Interviewer: What surface does the binder cover?

Designer: A long helical face of a flagellar protein, where hydrophobic patches lie among charged side chains. All structures and binding effects here are predicted by computer, not measured at the bench.

Interviewer: The target sequence is: MARKFMNAQPQVKCEYMTPMEVVMSYQALLEHSNQMLANVRNEDWDALIETEVNYVREVERLSQHEPHVQLDDDQQLQKLQLLHKIMDQDREIRERLIARRAKLEETLLSMQKKQKLEHSYRN

The starting design, an 88-residue minibinder, is: SISIEALKFPGEFISIVPEYLYLLEKEGRMLSDEQKEAINELIEAYEEFADALEEAIDALMNDPEDIKELEEKAEEVIEALKKAKEAL

What does the first round, I14L/E19L/L21A, do?

Designer: It underperforms the start in silico. In the binder's first helix, Leu14 loses target Ile93, while Ala21 keeps target Arg100 but gives up Leu97, Arg101 and Leu104. Lost packing is the likely cost, since position 19 hardly participates.

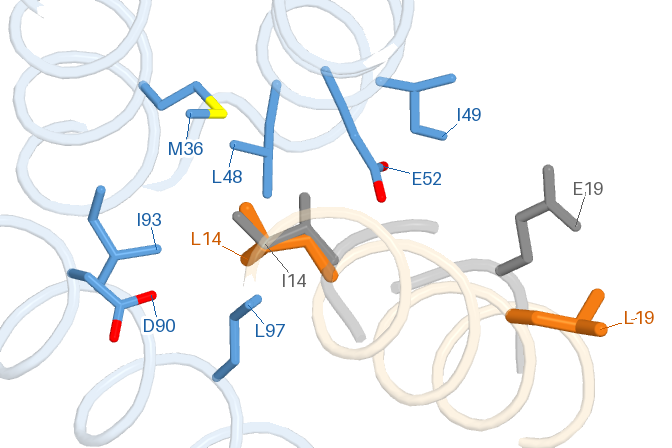
I14L and E19L near target Met36, Ile49, Glu52 and Ile93, with old side chains gray, new ones orange and target residues blue. Only one of the repeated predictions is pictured each time, with dashes for its possible hydrogen bonds; the text follows the consensus of the predictions, so the two can differ.

Interviewer: And E5D/L24E?

Designer: Predicted binding is greatly reduced. The shorter Asp5 loses a hydrogen bond to target Ser63. Glu24 leaves target Leu108 and brings a negative charge near Glu105, probably causing repulsion.

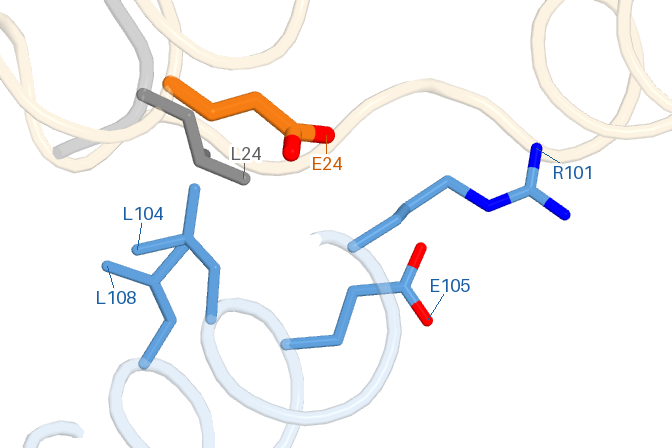
L24E beside target Leu104, Glu105 and Leu108.

Interviewer: What about I2T/I4E/E19V?

Designer: These replacements are expected to hurt, and the binder sits differently. Its Ile2 and Ile4 cover target Leu83, Tyr26 and Leu62, whereas their polar successors make no firm contact, which may free that end. Val19 has no steady partner.

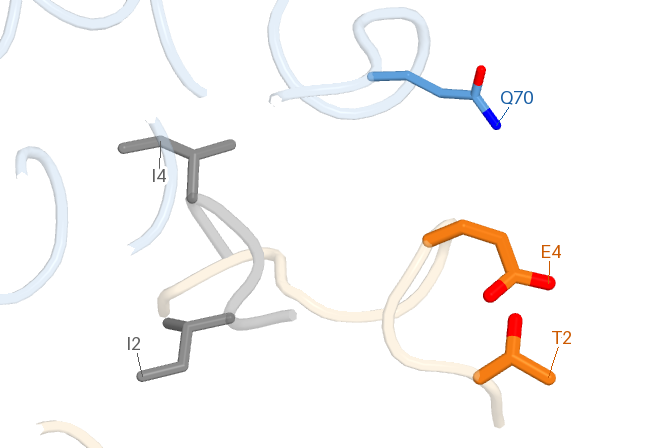
I4E and I2T with target Gln70, the old binder overlaid on the new pose.

Interviewer: How does K8R/P10I/K36E fare?

Designer: It far outperforms the start in silico and becomes the running best. Where Lys8 only grazes the target, Arg8 forms a salt bridge with its Glu60 and a hydrogen bond with Ser63. Ile10 packs against target Tyr55 and Asp90, which proline scarcely reaches, and binder Leu7 gains target Tyr26, Leu29 and a backbone hydrogen bond to Tyr55. Glu36 only brushes target Arg101. The first helix seems better seated, though no single replacement can take the credit.

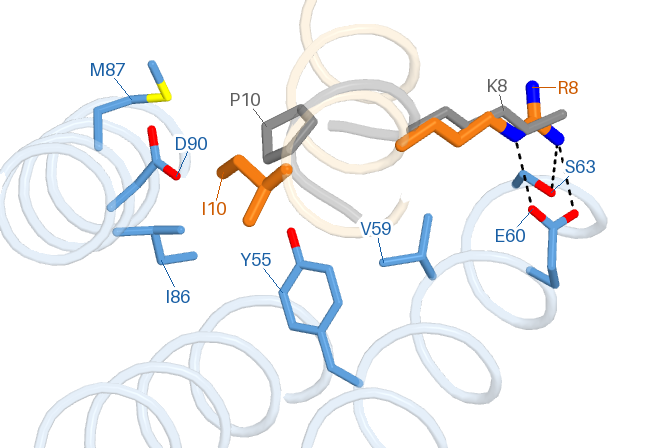
P10I and K8R facing target Tyr55, Glu60, Ser63 and Asp90.

Interviewer: From there, L7F/L53Y?

Designer: The pair is predicted to weaken binding. Phe7 keeps leucine's pocket, formed by target Tyr26, Leu29, Val59, Leu83 and Ile86, but loses the backbone hydrogen bond, perhaps because the ring sits differently. Tyr53, in the second helix, still touches target Met87.

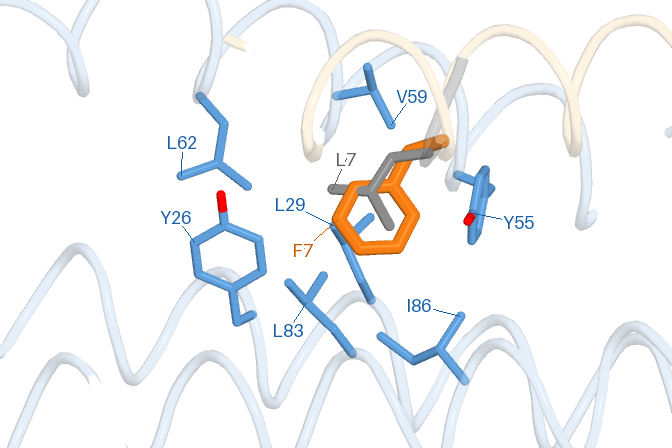
L7F among target Tyr26, Leu29, Tyr55, Val59 and Ile86.

Interviewer: What follows from I4F/G11E/I14V?

Designer: Predicted binding is sharply reduced. Phe4 adds target Pro67 and Glu11 meets Tyr55 and Val56, but the smaller Val14 loses target Leu48 and Ile93. Binder Leu7 and Val17 also shed contacts, so the additions may not offset looser hydrophobic packing.

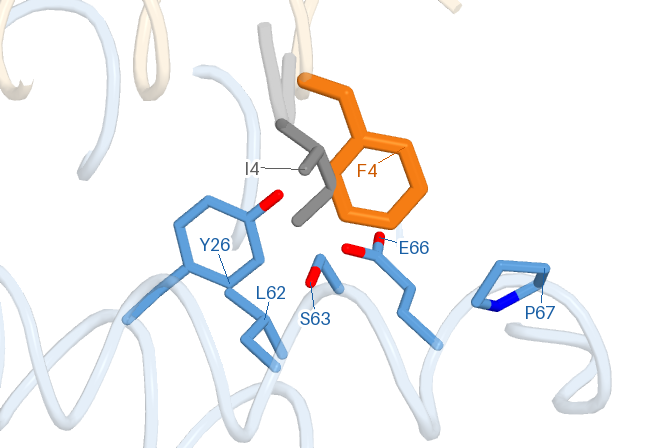
I4F beside target Leu62, Ser63, Glu66 and Pro67.

Interviewer: And E25D/L53F?

Designer: This outperforms the running best in silico and takes its place. Asp25 keeps the salt bridge to target Arg100 and the contact with Leu104, and Phe53 lies against target Met87 as leucine does. These unchanged partners don't explain the gain.

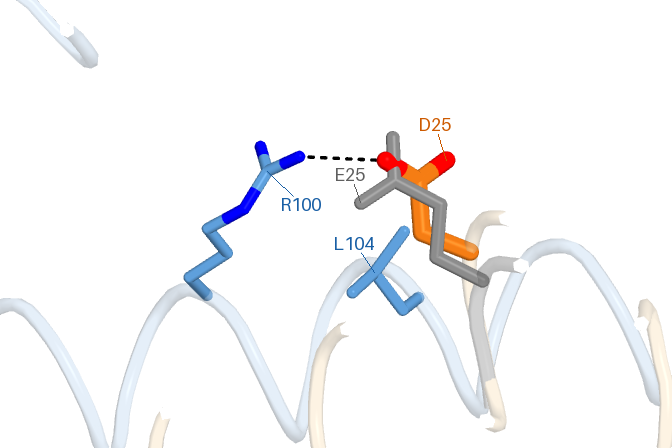
E25D with target Arg100 and Leu104.

Interviewer: What does I10K/L24P/E47D bring?

Designer: It is predicted to be strongly deleterious. Lys10 and Asp47 gain salt bridges to target Asp90 and Arg94, respectively. But Pro24 abandons target Leu104, Glu105 and Leu108, and binder Leu21 and Asp25 also lose Leu104. Proline lacks the amide hydrogen a helix needs, so it may distort this stretch.

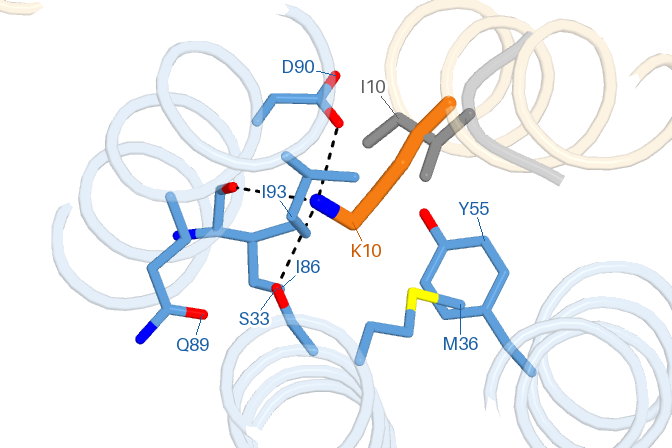
I10K near target Ser33, Tyr55, Ile86 and Asp90.

Interviewer: What about L7K/E54V?

Designer: It underperforms badly in silico, and no reliable placement emerges, so the new contacts are unknown. Lys7 would put a charge in a hydrophobic pocket, and Val54 cannot keep glutamate's salt bridge to target Arg91. Either could matter.

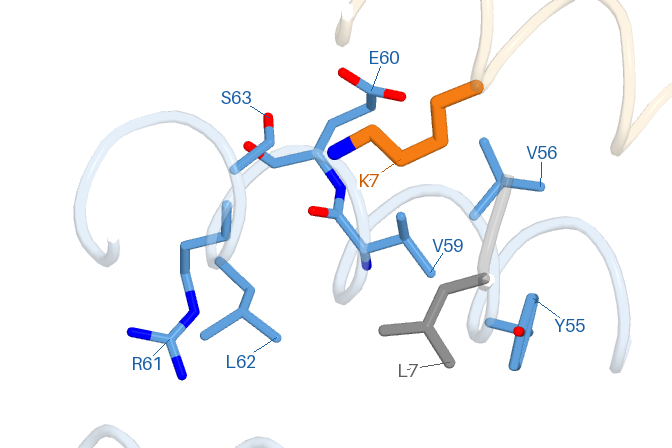
L7K overlaid on the earlier design's pose, near target Tyr55, Val59 and Leu62.

Interviewer: And L7W/I14L/L60Y?

Designer: These are expected to hurt considerably. Trp7 retains only target Leu83, suggesting it is too bulky for the pocket. Leu14 trades target Leu48, Glu52 and Ile93 for Tyr55, while Tyr60, in a binder loop, adds target Leu77.

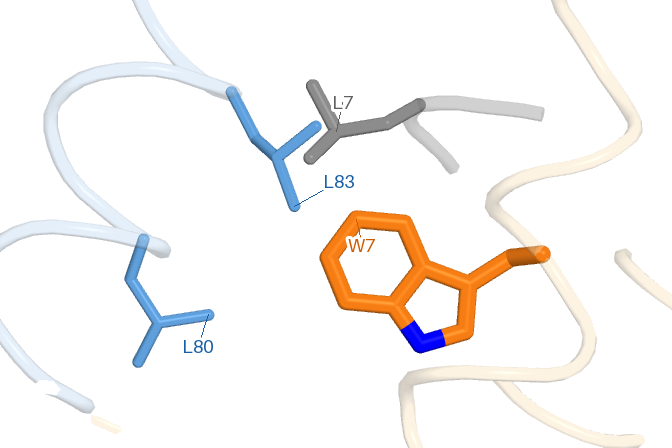
L7W with target Leu80 and Leu83, the old binder overlaid on the new pose.

Interviewer: How about F13D/S15K/D25I?

Designer: Predicted binding is much reduced. Phe13 rests on target Arg94 and Leu97; Asp13 pairs with the arginine but loses the leucine and approaches the like-charged Asp90, probably a poor exchange. Ile25 drops the bridge to target Arg100, and Lys15 stays peripheral.

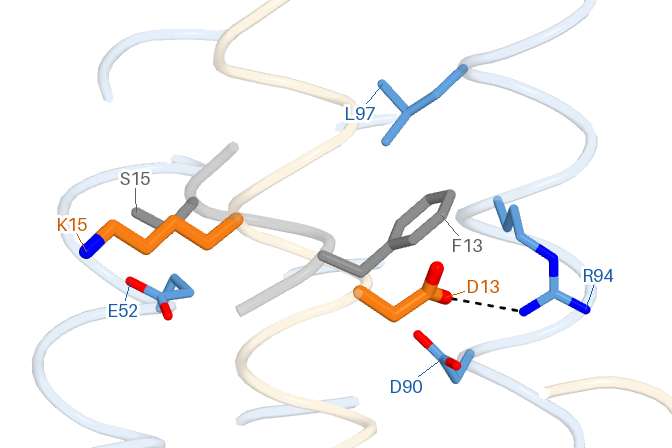
F13D and S15K near target Glu52, Asp90, Arg94 and Leu97.

Interviewer: What happens with L7N/I10E/L24M?

Designer: The set is predicted to weaken binding greatly. Asn7 hydrogen-bonds to target Tyr26 but leaves Leu29, Leu83 and Ile86. Glu10 loses target Tyr55 and faces the negative Asp90, while Met24 keeps most of leucine's partners. Both polar replacements look ill suited to their surroundings.

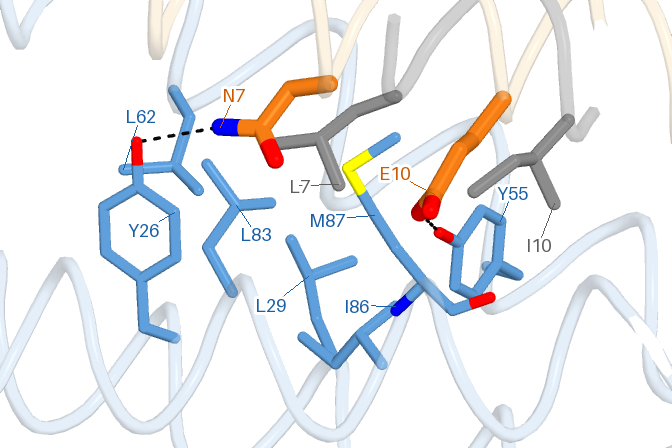
L7N and I10E near target Tyr26, Leu29, Tyr55 and Ile86.

Interviewer: And L7W/F13D/D25L?

Designer: In silico it underperforms by a wide margin, and the binder shifts. Trp7 moves out to target Lys79, Leu80 and Leu83, again suggesting a poor fit. Asp13 has no lasting contact, and both Leu25 and binder Arg8 are left without salt bridges.

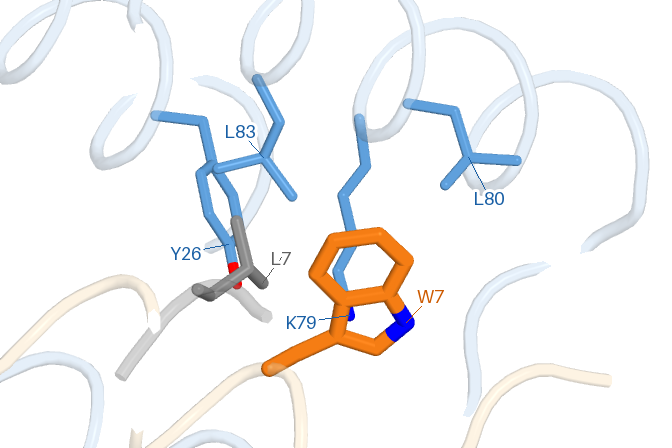
L7W near target Lys79, Leu80 and Leu83, the old binder overlaid on the new pose.

Interviewer: What does L7Y/L21M do?

Designer: It is predicted to be deleterious. Tyr7 preserves leucine's contacts and Met21 adds target Leu97, so neither explains the result directly. Small losses elsewhere may count, such as binder Ile4 leaving target Leu62.

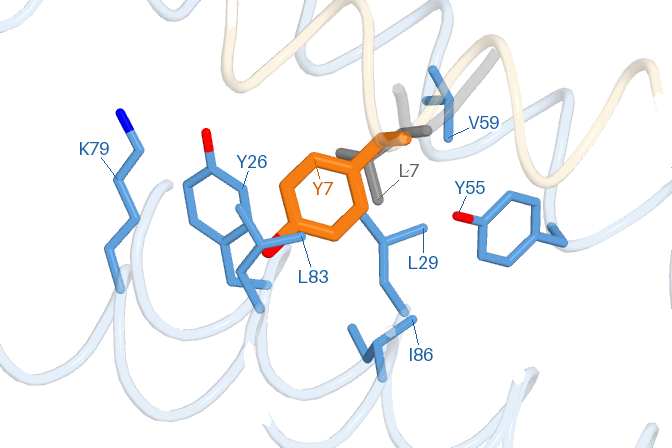
L7Y among target Tyr26, Leu29, Tyr55, Val59 and Ile86.

Interviewer: And S1V/L21F/M30R?

Designer: This is expected to hurt a great deal. Position 1 contributes little, and Phe21 adds target Leu97. However, the loop residue Met30 covers target Glu105, Leu108 and Leu109, where Arg30 only skims the surface, and binder Leu24 also loses Leu108. Uncovering those leucines is a plausible cause.

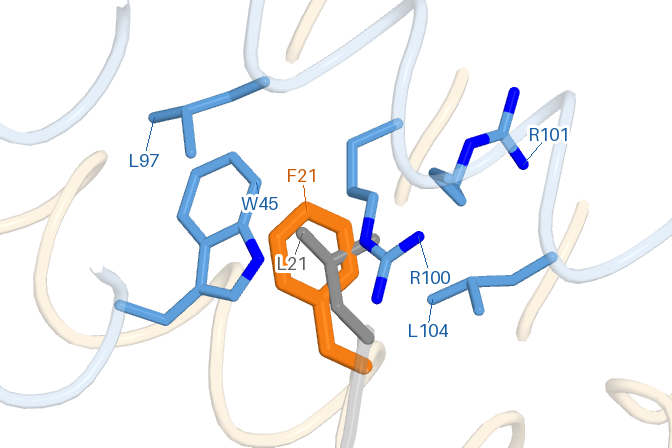
L21F beside target Leu97, Arg100, Arg101 and Leu104.

Interviewer: How does F13Q/L24F/L60F compare?

Designer: Predicted binding falls steeply. Gln13 hydrogen-bonds to target Asp90 and Arg94 but, like aspartate, misses Leu97. Phe24 loses target Arg101, and Phe60 adds Gln76 and Leu77. Polar bonds at position 13 apparently don't make up for the lost packing.

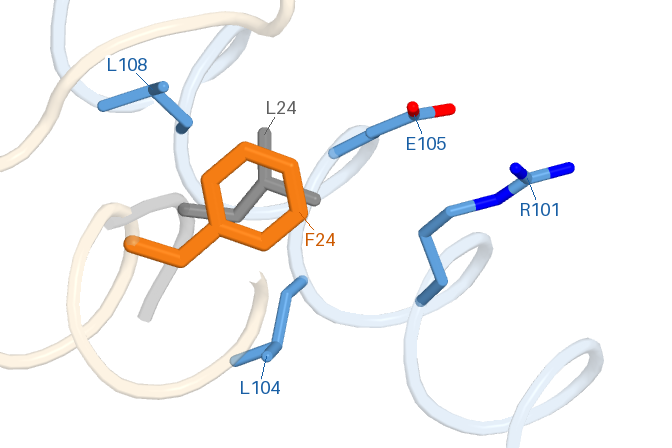
L24F with target Arg101, Leu104, Glu105 and Leu108.

Interviewer: What about L7Y/L60Y?

Designer: The pair falls far below the running best in silico. Here Tyr7 turns from target Leu83 and Ile86 to hydrogen-bond with Ser63 and Glu66, and binder Arg8 loses its salt bridge. Tyr60 simply keeps target Leu80. Tyrosine's differing placements suggest it is less settled at position 7 than leucine.

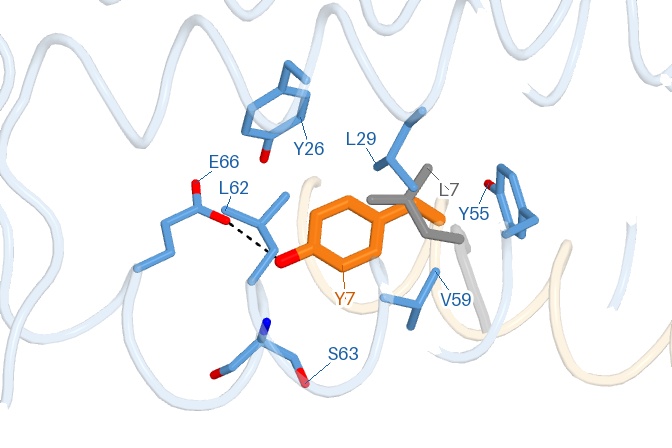
L7Y near target Tyr26, Leu62, Ser63 and Glu66.

Interviewer: And D25G/Y46H/A50F?

Designer: Predicted binding is improved, and all three are kept. Phe50 packs onto target Met87, which alanine hardly reaches, and His46 preserves tyrosine's hydrogen bond to target Asp90 and contact with Arg94. Gly25 gives up the bridge to target Arg100, so that bridge appears dispensable here. Binder Glu54 also gains a hydrogen bond to target His84. Fuller coverage of Met87 may help, but its effect isn't isolated.

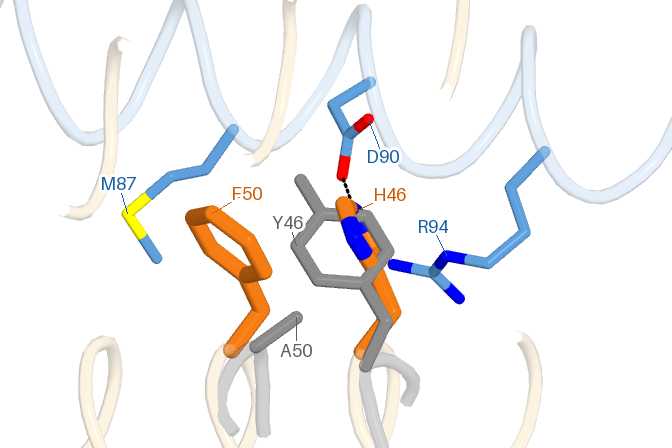
Y46H and A50F facing target Met87, Asp90 and Arg94.

Interviewer: Which design is best overall?

Designer: That one, which far outperforms the start in silico and has a confidently modelled interface. It carries K8R/P10I/D25G/K36E/Y46H/A50F/L53F.

Its sequence is: SISIEALRFIGEFISIVPEYLYLLGKEGRMLSDEQEEAINELIEAHEEFFDAFEEAIDALMNDPEDIKELEEKAEEVIEALKKAKEAL

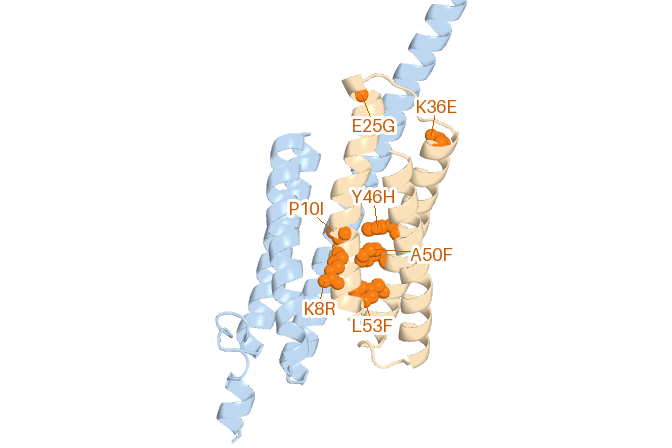
The final complex, with the target pale blue, the binder pale orange and side chains that differ from the start as orange spheres.

Interviewer: So what does this target want?

Designer: The predictions favor a hydrophobic stripe along the binder's first helix: Ile4, Leu7, Ile10, Phe13, Ile14, Val17, Leu21 and Leu24, with Met30 beyond it covering target Leu108 and Leu109. In the second helix, they favor a design with Phe50 and Phe53 over target Met87. Polar side chains suit places with matching partners: binder Arg8 with target Glu60, Glu36 and Asn40 with Arg101, His46 with Asp90, and Glu54 with Arg91.

Since replacements come in groups, individual preferences are inferences. Still, the predictions argue against aromatic or polar residues at binder position 7, shrinking 14 or 21, polar residues at 13, proline at 24, and acids beside target Asp90 or Glu105. New hydrogen bonds and salt bridges generally fail to rescue predicted binding when hydrophobic packing is lost.